# Side-chain swaps in a minibinder against a bacterial DUF3088 protein

The target, a bacterial DUF3088 domain-containing protein: MDKLFLLKPGFNDAAVDQEGRKYYCPSCAAIEGVLYYYPQLREKLEVIYIDFPRPRKGIIELLGEERQGCPVLVIDESRDAAIAADSVKEANGRKFINTATDIMNHLATNYNVGYPHP

The starting design, a 92-residue minibinder: SKMQEIVSLIQQVIAIARQVPGMDQAFLRRSAARLERAGRRGEIFEAEQVLERLVQAFNANRRRRGNPRDAQSIRDAREVARLSDKVFDIMY

In silico complex, binder last:
């Protein structure tokens, strides 16, 4: 199955403030909205929620230490899927998509759900 | 800082795109201005949206030009991909 890594909300990020404010990843939130609209996707995707701090072991195992950003969709290459070549990247011998917009378009094309409005 | 690194990497994408035949120069100027505002305001999500539109425009332009295979065109595409991927990796 394709693996979709999303950040758990309610995290701190010392790189952006020192007041301990709680954040969420807006890009991950957009994809959560798609999962909310099309809950059947959770039966077809492996959705994995991770904590914000690095190292992110689950991602590293697949993509290597230099590619830990979220959201990220790691492609199961045994799937018969139409993939837009420009959006698909490669690390550690595995294919992935790492923007909310490209992930949402990939889901629309390959999982027969709605497209993000341009 | 994280924001300064994001802005610097996206500025490099814009610099490459300015030299590519067929790229809309007015769009690139607007993108640069939007990026500068995001940088002053610490708006990481806004900077991400600027970059997404830049990459889309860059890739659409390559398709309109028939996906050129000369060494410079391939090198530009690889560098835009490398820079954009790094930004997306460090944002979240």
């Amino acid at each position: 199955m394709d693996k979709l890594f999303l950040l758990k909300p309610g995290f701190n990020d010392a790189a952006v403030d020192q007041e301990g404010r709680k954040y969420y990843c807006p890009s991950c939130a957009a994809i959560e909205g798609v999962l909310y609209y099309y809950p059947q996707l959770r039966e077809k995707l492996e959705v994995i929620y991770i904590d914000f701090p690095r190292p992110r072991k689950g991602i590293i195992e697949l993509l290597g230490e230099e590619r830990q950003g979220c959201p990220v969709l790691v492609i199961d290459e045994s799937r018969d899927a139409a993939i837009a070549a420009d959006s698909v990247k490669e690390a550690n011998g595995r294919k992935f998509i790492n923007t909310a917009t490209d992930i949402m378009n990939h889901l629309a094309t390959n999982y027969n759900v709605g497209y993000p409005h341009p | 800082s994280k924001m300064q690194e994001i802005v610097s990497l996206i500025q490099q994408v814009i610099a490459i795109a300015r030299q590519v035949p067929g790229m809309d120069q007015a769009f690139l100027r607007r993108s640069a201005a939007r990026l500068e505002r995001a940088g002053r305001r610490g708006e990481i999500f806004e900077a991400e949206q600027v970059l997404e539109r830049l990459v889309q425009a860059f890739n659409a332009n390559r398709r309109r030009r028939g996906n050129p295979r000369d060494a410079q065109s391939i090198r530009d595409a690889r560098e835009v991909a490398r820079l954009s991927d790094k930004v997306f990796d460090i944002m979240y």

The binder meets the target mainly through its third and fourth helices. Helix 3 lies against the target's Pro26, Ser27, Asp86 and Thr101. Helix 4 faces the target's Thr99 and a basic patch formed by Arg54, Arg67 and Lys89. The binder's two ends reach target loops, around Asp13 for the N-terminus and around Cys25 and Arg56 for the C-terminus.

All structures and binding effects here are computed predictions, not laboratory measurements. Each trial is compared with the template, the best design up to that point.

## 1. Position 90

The first swap puts arginine in place of Ile90, a helix 4 residue that only grazes the target's Arg54. It is predicted to be helpful, and Arg90 enters the template.

The arginine just brushes the target's Ala15, while the binder's Asp85 and Asp89 stop packing against the target's Lys89 and Arg67, respectively. These contacts do not explain the gain.

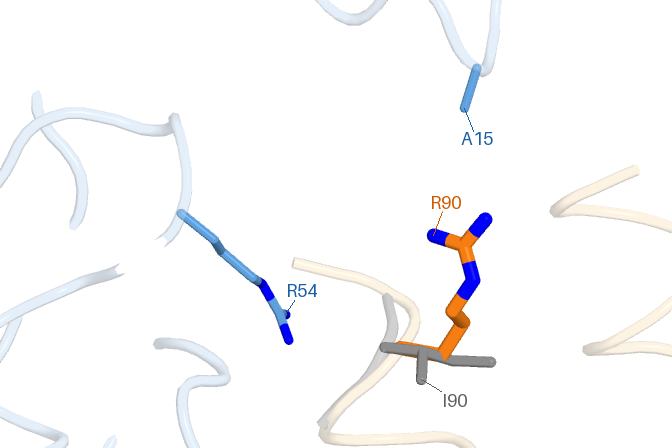
Arginine in place of Ile90, with the old side chain in gray, the new one in orange and the target's Ala15 and Arg54 in blue. The close-ups each come from a single predicted structure, whose polar contacts are dashed; the description keeps to bonds found in a majority of the models.

## 2. Position 81

Glycine goes in place of Ala81, which sits in helix 4 without lasting contact with the target. The swap is predicted to be harmless but brings no gain, so the template keeps alanine. Glycine makes no steady contact either, and the helix seems to tolerate its flexibility.

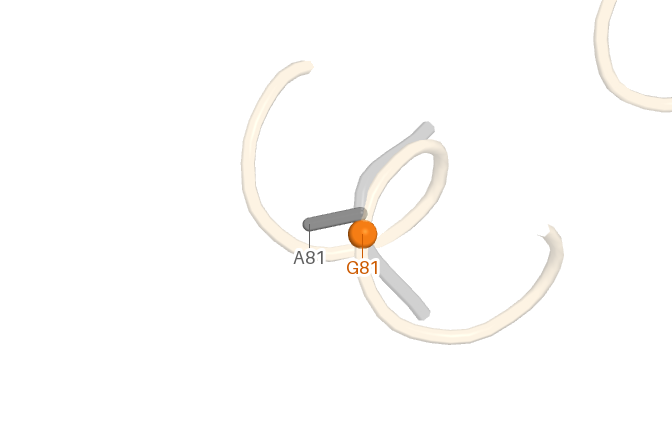
Glycine in place of Ala81, with no target residue close enough to draw.

## 3. Positions 85 and 88

This trial puts serine in place of Asp85 and asparagine in place of Phe88, both in helix 4. Asp85 rests against the target's Arg67, forms salt bridges with it and Lys89, and hydrogen-bonds to Asn98. Phe88 lies against the target's Thr99.

The pair is predicted to be very harmful and is dropped. The binder no longer has a reliable modelled position on the target. Shrinking two neighbouring interface residues probably removes too much contact, though their effects cannot be separated.

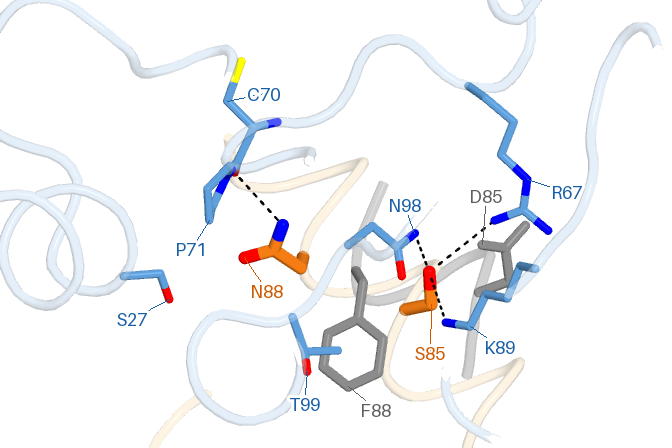
Serine in place of Asp85 and asparagine in place of Phe88, with target residues including Arg67, Lys89, Asn98 and Thr99.

## 4. Positions 46 and 81

Proline in place of Glu46, in helix 3, accompanies glycine in place of Ala81. Neither original residue touches the target consistently. Together the swaps are predicted to be harmless, with no real change, and the template stands. Neither new residue gains a steady contact. Proline usually disrupts helices, but may be tolerated this near the start of one.

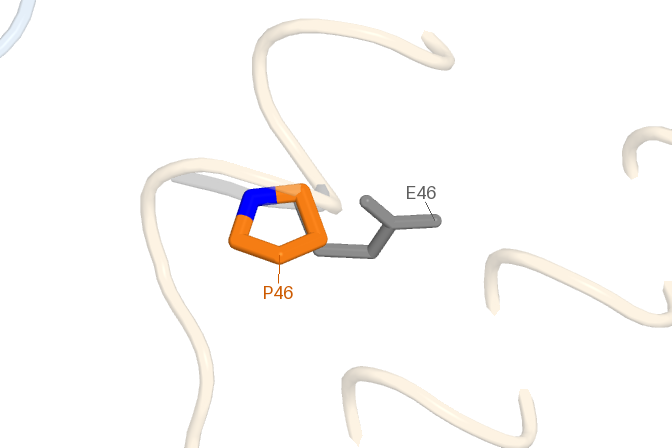
Proline in place of Glu46, with no target residue within drawing range.

## 5. Position 85

Tryptophan is tried in place of Asp85, the partner of the target's Arg67, Lys89 and Asn98. The predicted effect is severely harmful, and aspartate stays. No dependable binding arrangement emerges, perhaps because the rigid double ring is too bulky to fit among these target side chains.

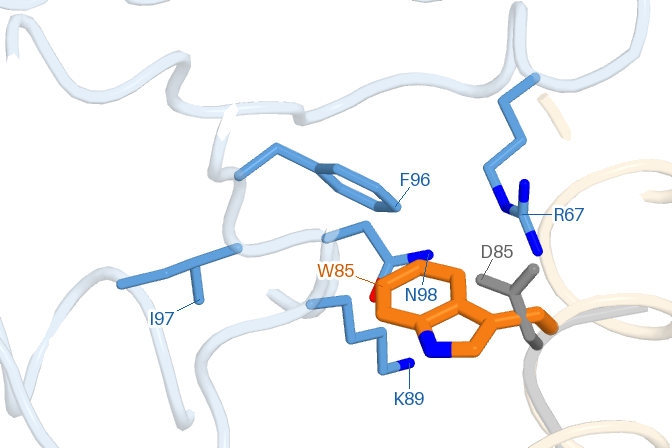
Tryptophan in place of Asp85, laid onto the template's pose, with the target's Arg67, Lys89, Phe96, Ile97 and Asn98.

## 6. Position 89

Glutamate goes in place of the binder's Asp89, in helix 4. This aspartate holds the target's Arg54 through a salt bridge and a backbone hydrogen bond, and also bonds to the target backbone at Gln68 and Gly69.

The swap is predicted to be harmful and is not kept. Glutamate retains those interactions, adds a salt bridge to the target's Arg67 and leans on both Arg67 and Gln68. However, the binder's Asp85 loses its hydrogen bond to the target's Asn98. The longer side chain may strain a closely spaced site, so extra contacts need not mean a better fit.

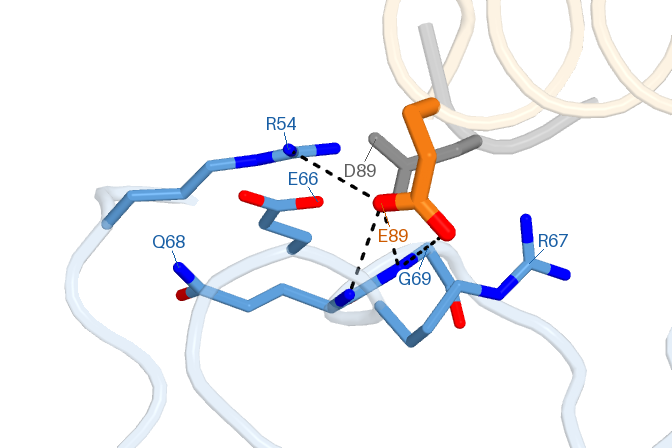
Glutamate in place of Asp89, beside the target's Arg54 and Glu66 through Gly69.

## 7. Position 89

Next comes leucine in place of Asp89, which links the target's Arg54 to the backbone of Gln68 and Gly69. Predicted to be strongly harmful, it is left out. The variant cannot be placed on the target with confidence. Leucine branches as aspartate does, but its side chain cannot hydrogen-bond, so it probably leaves the target's polar groups without a partner.

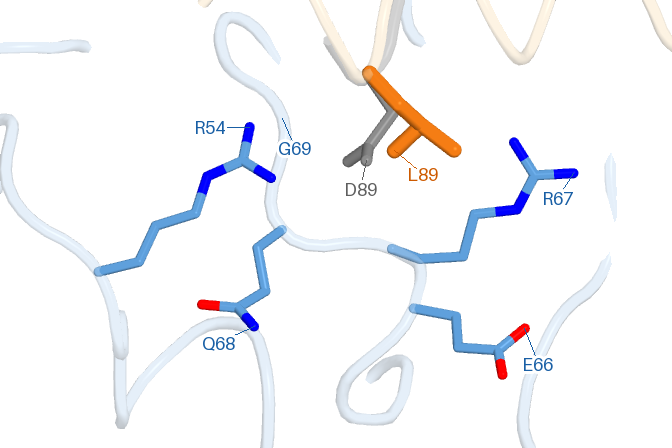
Leucine in place of Asp89, with the target's Arg54, Glu66, Arg67, Gln68 and Gly69.

## 8. Position 87

This swap puts alanine in place of Val87, a helix 4 residue with no persistent target contact. It is predicted to be very helpful, and Ala87 joins the template.

Alanine also stays clear of the target, but the binder's Glu52 now packs against the target's Thr99. The benefit is probably indirect. Alanine suits a helix better than beta-branched valine does, and its small size may let the binder's helices settle differently.

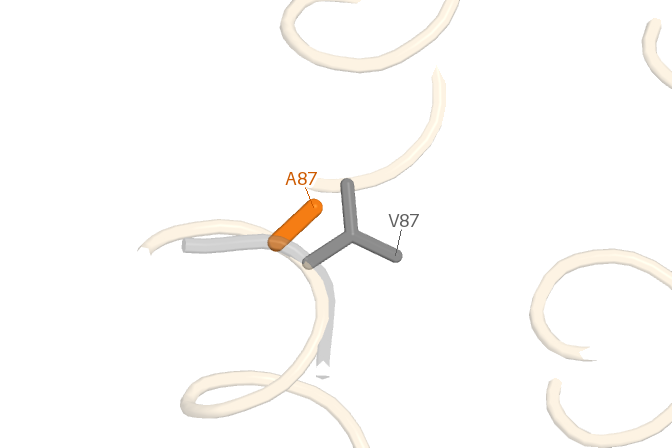
Alanine in place of Val87, with no target residue near enough to show.

## 9. Positions 45 and 88

Tyrosine goes in place of Phe45, in helix 3, and tryptophan in place of Phe88. The original rings rest on the target's Pro26 and Thr99, respectively. The combination is predicted to be harmful, so both phenylalanines remain.

Each new ring keeps the same partner, leaving the loss unexplained by contacts. Added bulk or polarity at either position could be responsible.

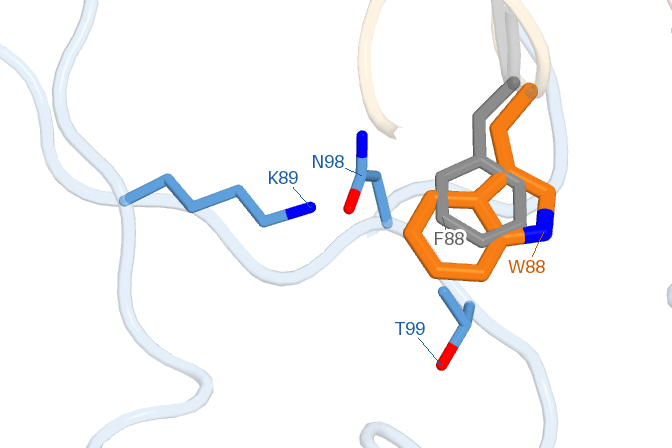
Tryptophan in place of Phe88, near the target's Lys89, Asn98 and Thr99.

## 10. Position 52

In helix 3, lysine is tried in place of Glu52, which hydrogen-bonds to the target's Thr99 and Thr101 and lies against Thr99. This charge reversal is predicted to be highly harmful and is discarded. Lysine loses both threonines and only skims the target's Ser27. The site probably needs a hydrogen-bond acceptor, which a carboxylate supplies and an ammonium group cannot.

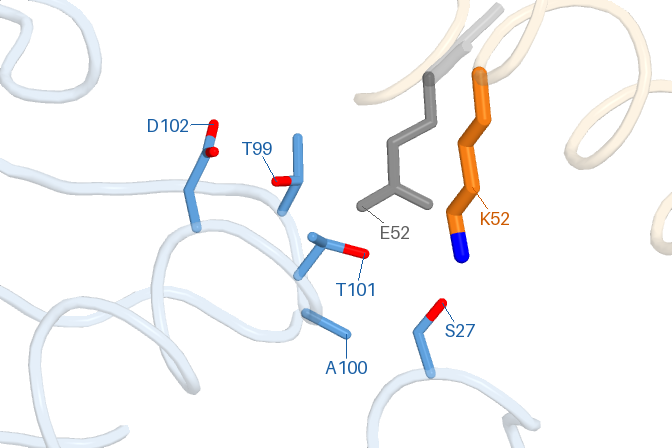
Lysine in place of Glu52, with the target's Ser27 and Thr99 through Asp102.

## 11. Positions 45 and 92

Tyrosine in place of Phe45 is now paired with valine in place of Tyr92, the binder's C-terminal residue. Both original rings touch the target's Pro26. Tyr92 also covers the target's Cys25 and makes a backbone hydrogen bond to Arg56.

The swaps are predicted to be harmful together, and neither is adopted. Tyr45 stays on Pro26. Val92 leaves it, contacts the target's Leu7, Cys25 and Phe52, and makes backbone hydrogen bonds to Arg54 and Arg56. Losing the terminal ring may matter, but Tyr45 could also account for the decline.

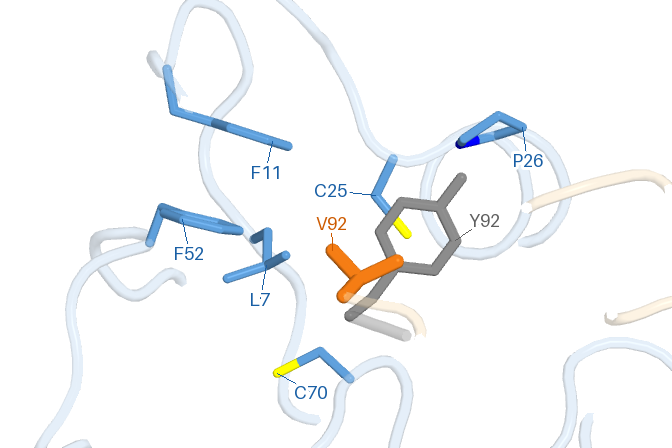
Valine in place of Tyr92, with target residues including Leu7, Cys25, Pro26 and Phe52.

## 12. Position 45

Valine goes in place of Phe45, the ring against the target's Pro26. The prediction is that this is harmful, and the template is unchanged. Valine still reaches the proline but probably covers less of it, since a flat aromatic face stacks particularly well on a proline ring.

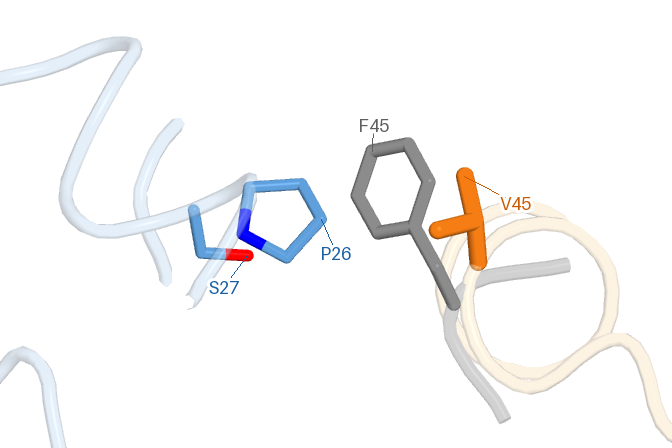
Valine in place of Phe45, next to the target's Pro26 and Ser27.

## 13. Position 85

This trial puts glutamine in place of Asp85, which pairs with the target's Arg67 and Lys89 and bonds to Asn98. Glutamine is predicted to be harmful and is set aside. It preserves the packing against Arg67 and the hydrogen bond to Asn98, but both salt bridges disappear. The likely cost is giving them up with nothing in return.

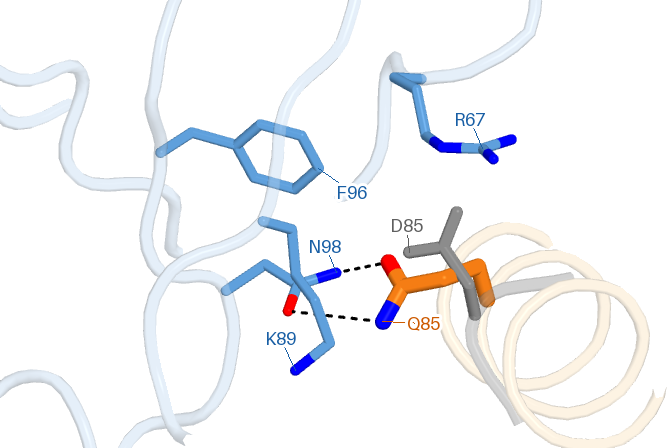
Glutamine in place of Asp85, among the target's Arg67, Lys89, Phe96 and Asn98.

## 14. Position 2

In the binder's N-terminal loop, isoleucine goes in place of Lys2, which forms a salt bridge with the target's Asp13 and lies along Ala15. The swap is predicted to be very harmful, so lysine stays.

Isoleucine makes only glancing contact with Ala15, and the binder's Arg90 now sits near the like-charged Arg54 of the target. The lost salt bridge is the likeliest cause, with repulsion perhaps adding to it.

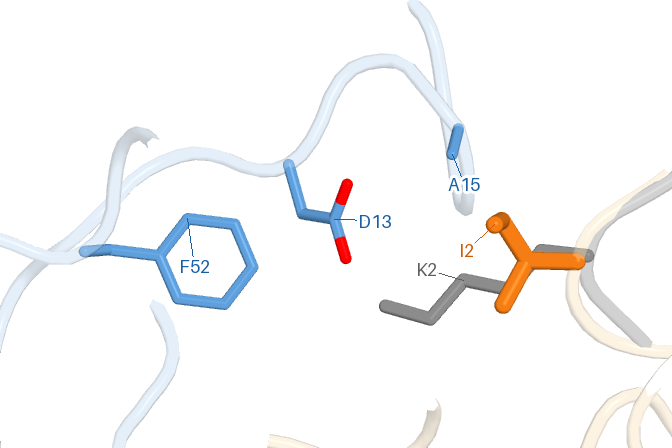
Isoleucine in place of Lys2, with the target's Asp13, Ala15 and Phe52.

## 15. Position 2

Histidine is tried in place of Lys2, the partner of the target's Asp13 and Ala15. It too is predicted to be strongly harmful and is rejected. Histidine holds no steady contact with the target. Being shorter and mostly uncharged at neutral pH, it probably cannot reproduce lysine's pairing with Asp13.

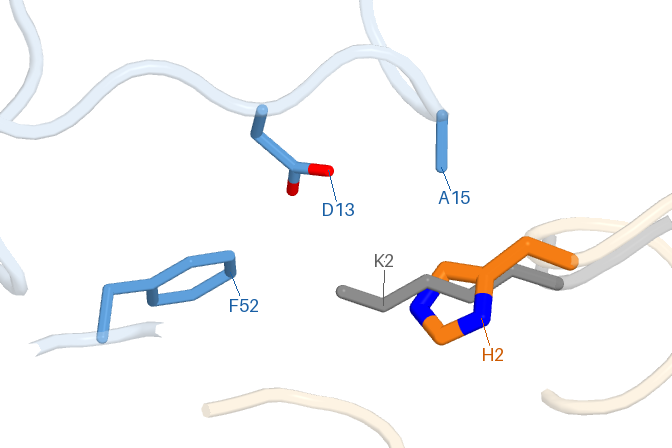
Histidine in place of Lys2, with the target's Asp13, Ala15 and Phe52.

## 16. Position 88

Tyrosine in place of Phe88 adds a hydroxyl to the ring that meets the target's Thr99. This is predicted to be harmful, and phenylalanine is retained. The ring still touches Thr99, but the binder's Glu52 no longer packs there. The hydroxyl may disturb the fit around this shared threonine or be costly to bury.

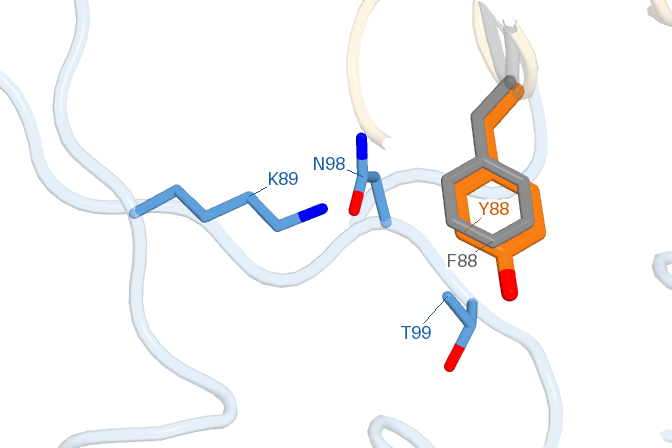
Tyrosine in place of Phe88, beside the target's Lys89, Asn98 and Thr99.

## 17. Positions 85 and 89

Leucine goes in place of Asp85 and asparagine in place of Asp89. The first aspartate engages the target's Arg67, Lys89 and Asn98, and the second its Arg54 and the backbone of Gln68 and Gly69. The pair is predicted to be helpful, and both swaps pass into the template.

Leu85 nestles against the target's Arg67, Lys89 and Phe96. Asn89 keeps the backbone interactions, exchanges the Arg54 salt bridge for a hydrogen bond, and adds a bond to the target backbone at Glu66. The binder's Glu52 loses its packing against the target's Thr99.

Arginine and lysine have long hydrocarbon stems, which together with Phe96 plausibly make a nonpolar seat for leucine. Asparagine keeps aspartate's length and can donate hydrogen bonds as well as accept them. These gains may outweigh the lost salt bridges, but neither swap is tested alone, so neither can take the credit.

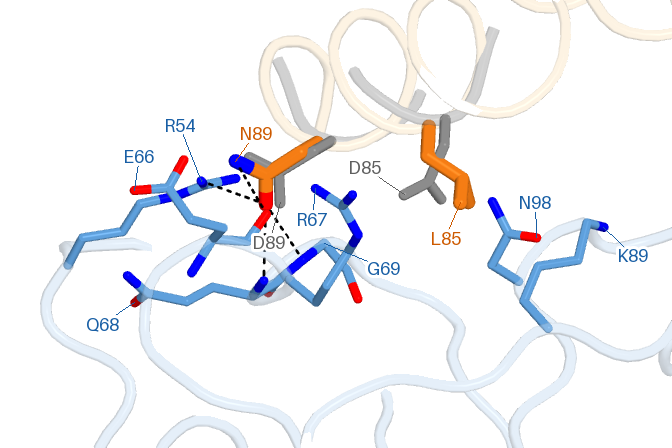
Leucine in place of Asp85 and asparagine in place of Asp89, with the target's Arg54, Glu66 through Gly69, Lys89 and Asn98.

## 18. Position 92

Glutamine goes in place of Tyr92, which covers the target's Cys25 and Pro26 and makes a backbone hydrogen bond to Arg56. The swap is predicted to be severely harmful, and tyrosine remains. The binder's placement becomes uncertain, suggesting that a flexible polar side chain cannot anchor the terminus on this nonpolar patch.

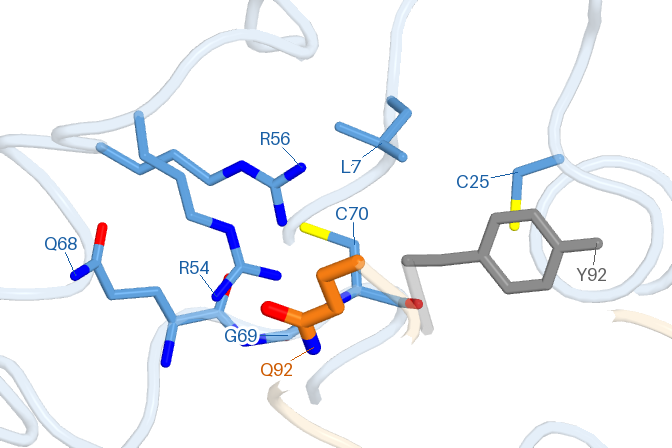
Glutamine in place of Tyr92, laid onto the template's pose, with target residues including Leu7, Cys25, Arg54 and Arg56.

## The best design

The template from trial 17 ranks highest overall: SKMQEIVSLIQQVIAIARQVPGMDQAFLRRSAARLERAGRRGEIFEAEQVLERLVQAFNANRRRRGNPRDAQSIRDAREVARLSLKAFNRMY

It carries Leu85, Ala87, Asn89 and Arg90. Together these swaps are predicted to be very helpful relative to the start, and the interface is modelled with confidence.

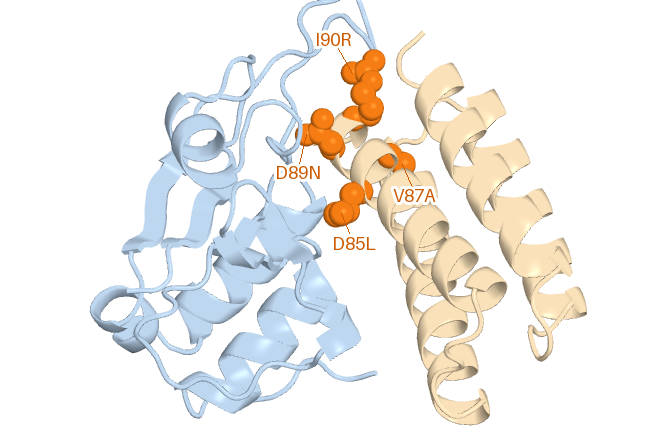
The whole final complex, with the target in pale blue, the binder in pale orange and the side chains that differ from the start as orange spheres.

## What this target wants

The predictions favor lysine at binder position 2, reaching the target's Asp13, and glutamate at 52, bonding to its Thr99 and Thr101. For packing, they favor phenylalanine at 45 against the target's Pro26, phenylalanine at 88 against its Thr99, and tyrosine at 92 over its Cys25 and Pro26. The binder's Glu48, Asn59 and Arg63 also make contacts but are untested.

The target's basic patch does not appear to require acidic partners. The favored combination there is a medium-sized nonpolar residue at binder position 85 with a short hydrogen-bonding one at 89, namely leucine with asparagine. Outside the main contacts, alanine is preferred at 87 and arginine at 90.

The predictions argue against removing the charge at 2, reversing it at 52, shrinking the side chain at 45, enlarging the ring at 88 or using a flexible polar residue at 92. They also disfavor tryptophan or glutamine at 85, and a longer or nonpolar side chain at 89.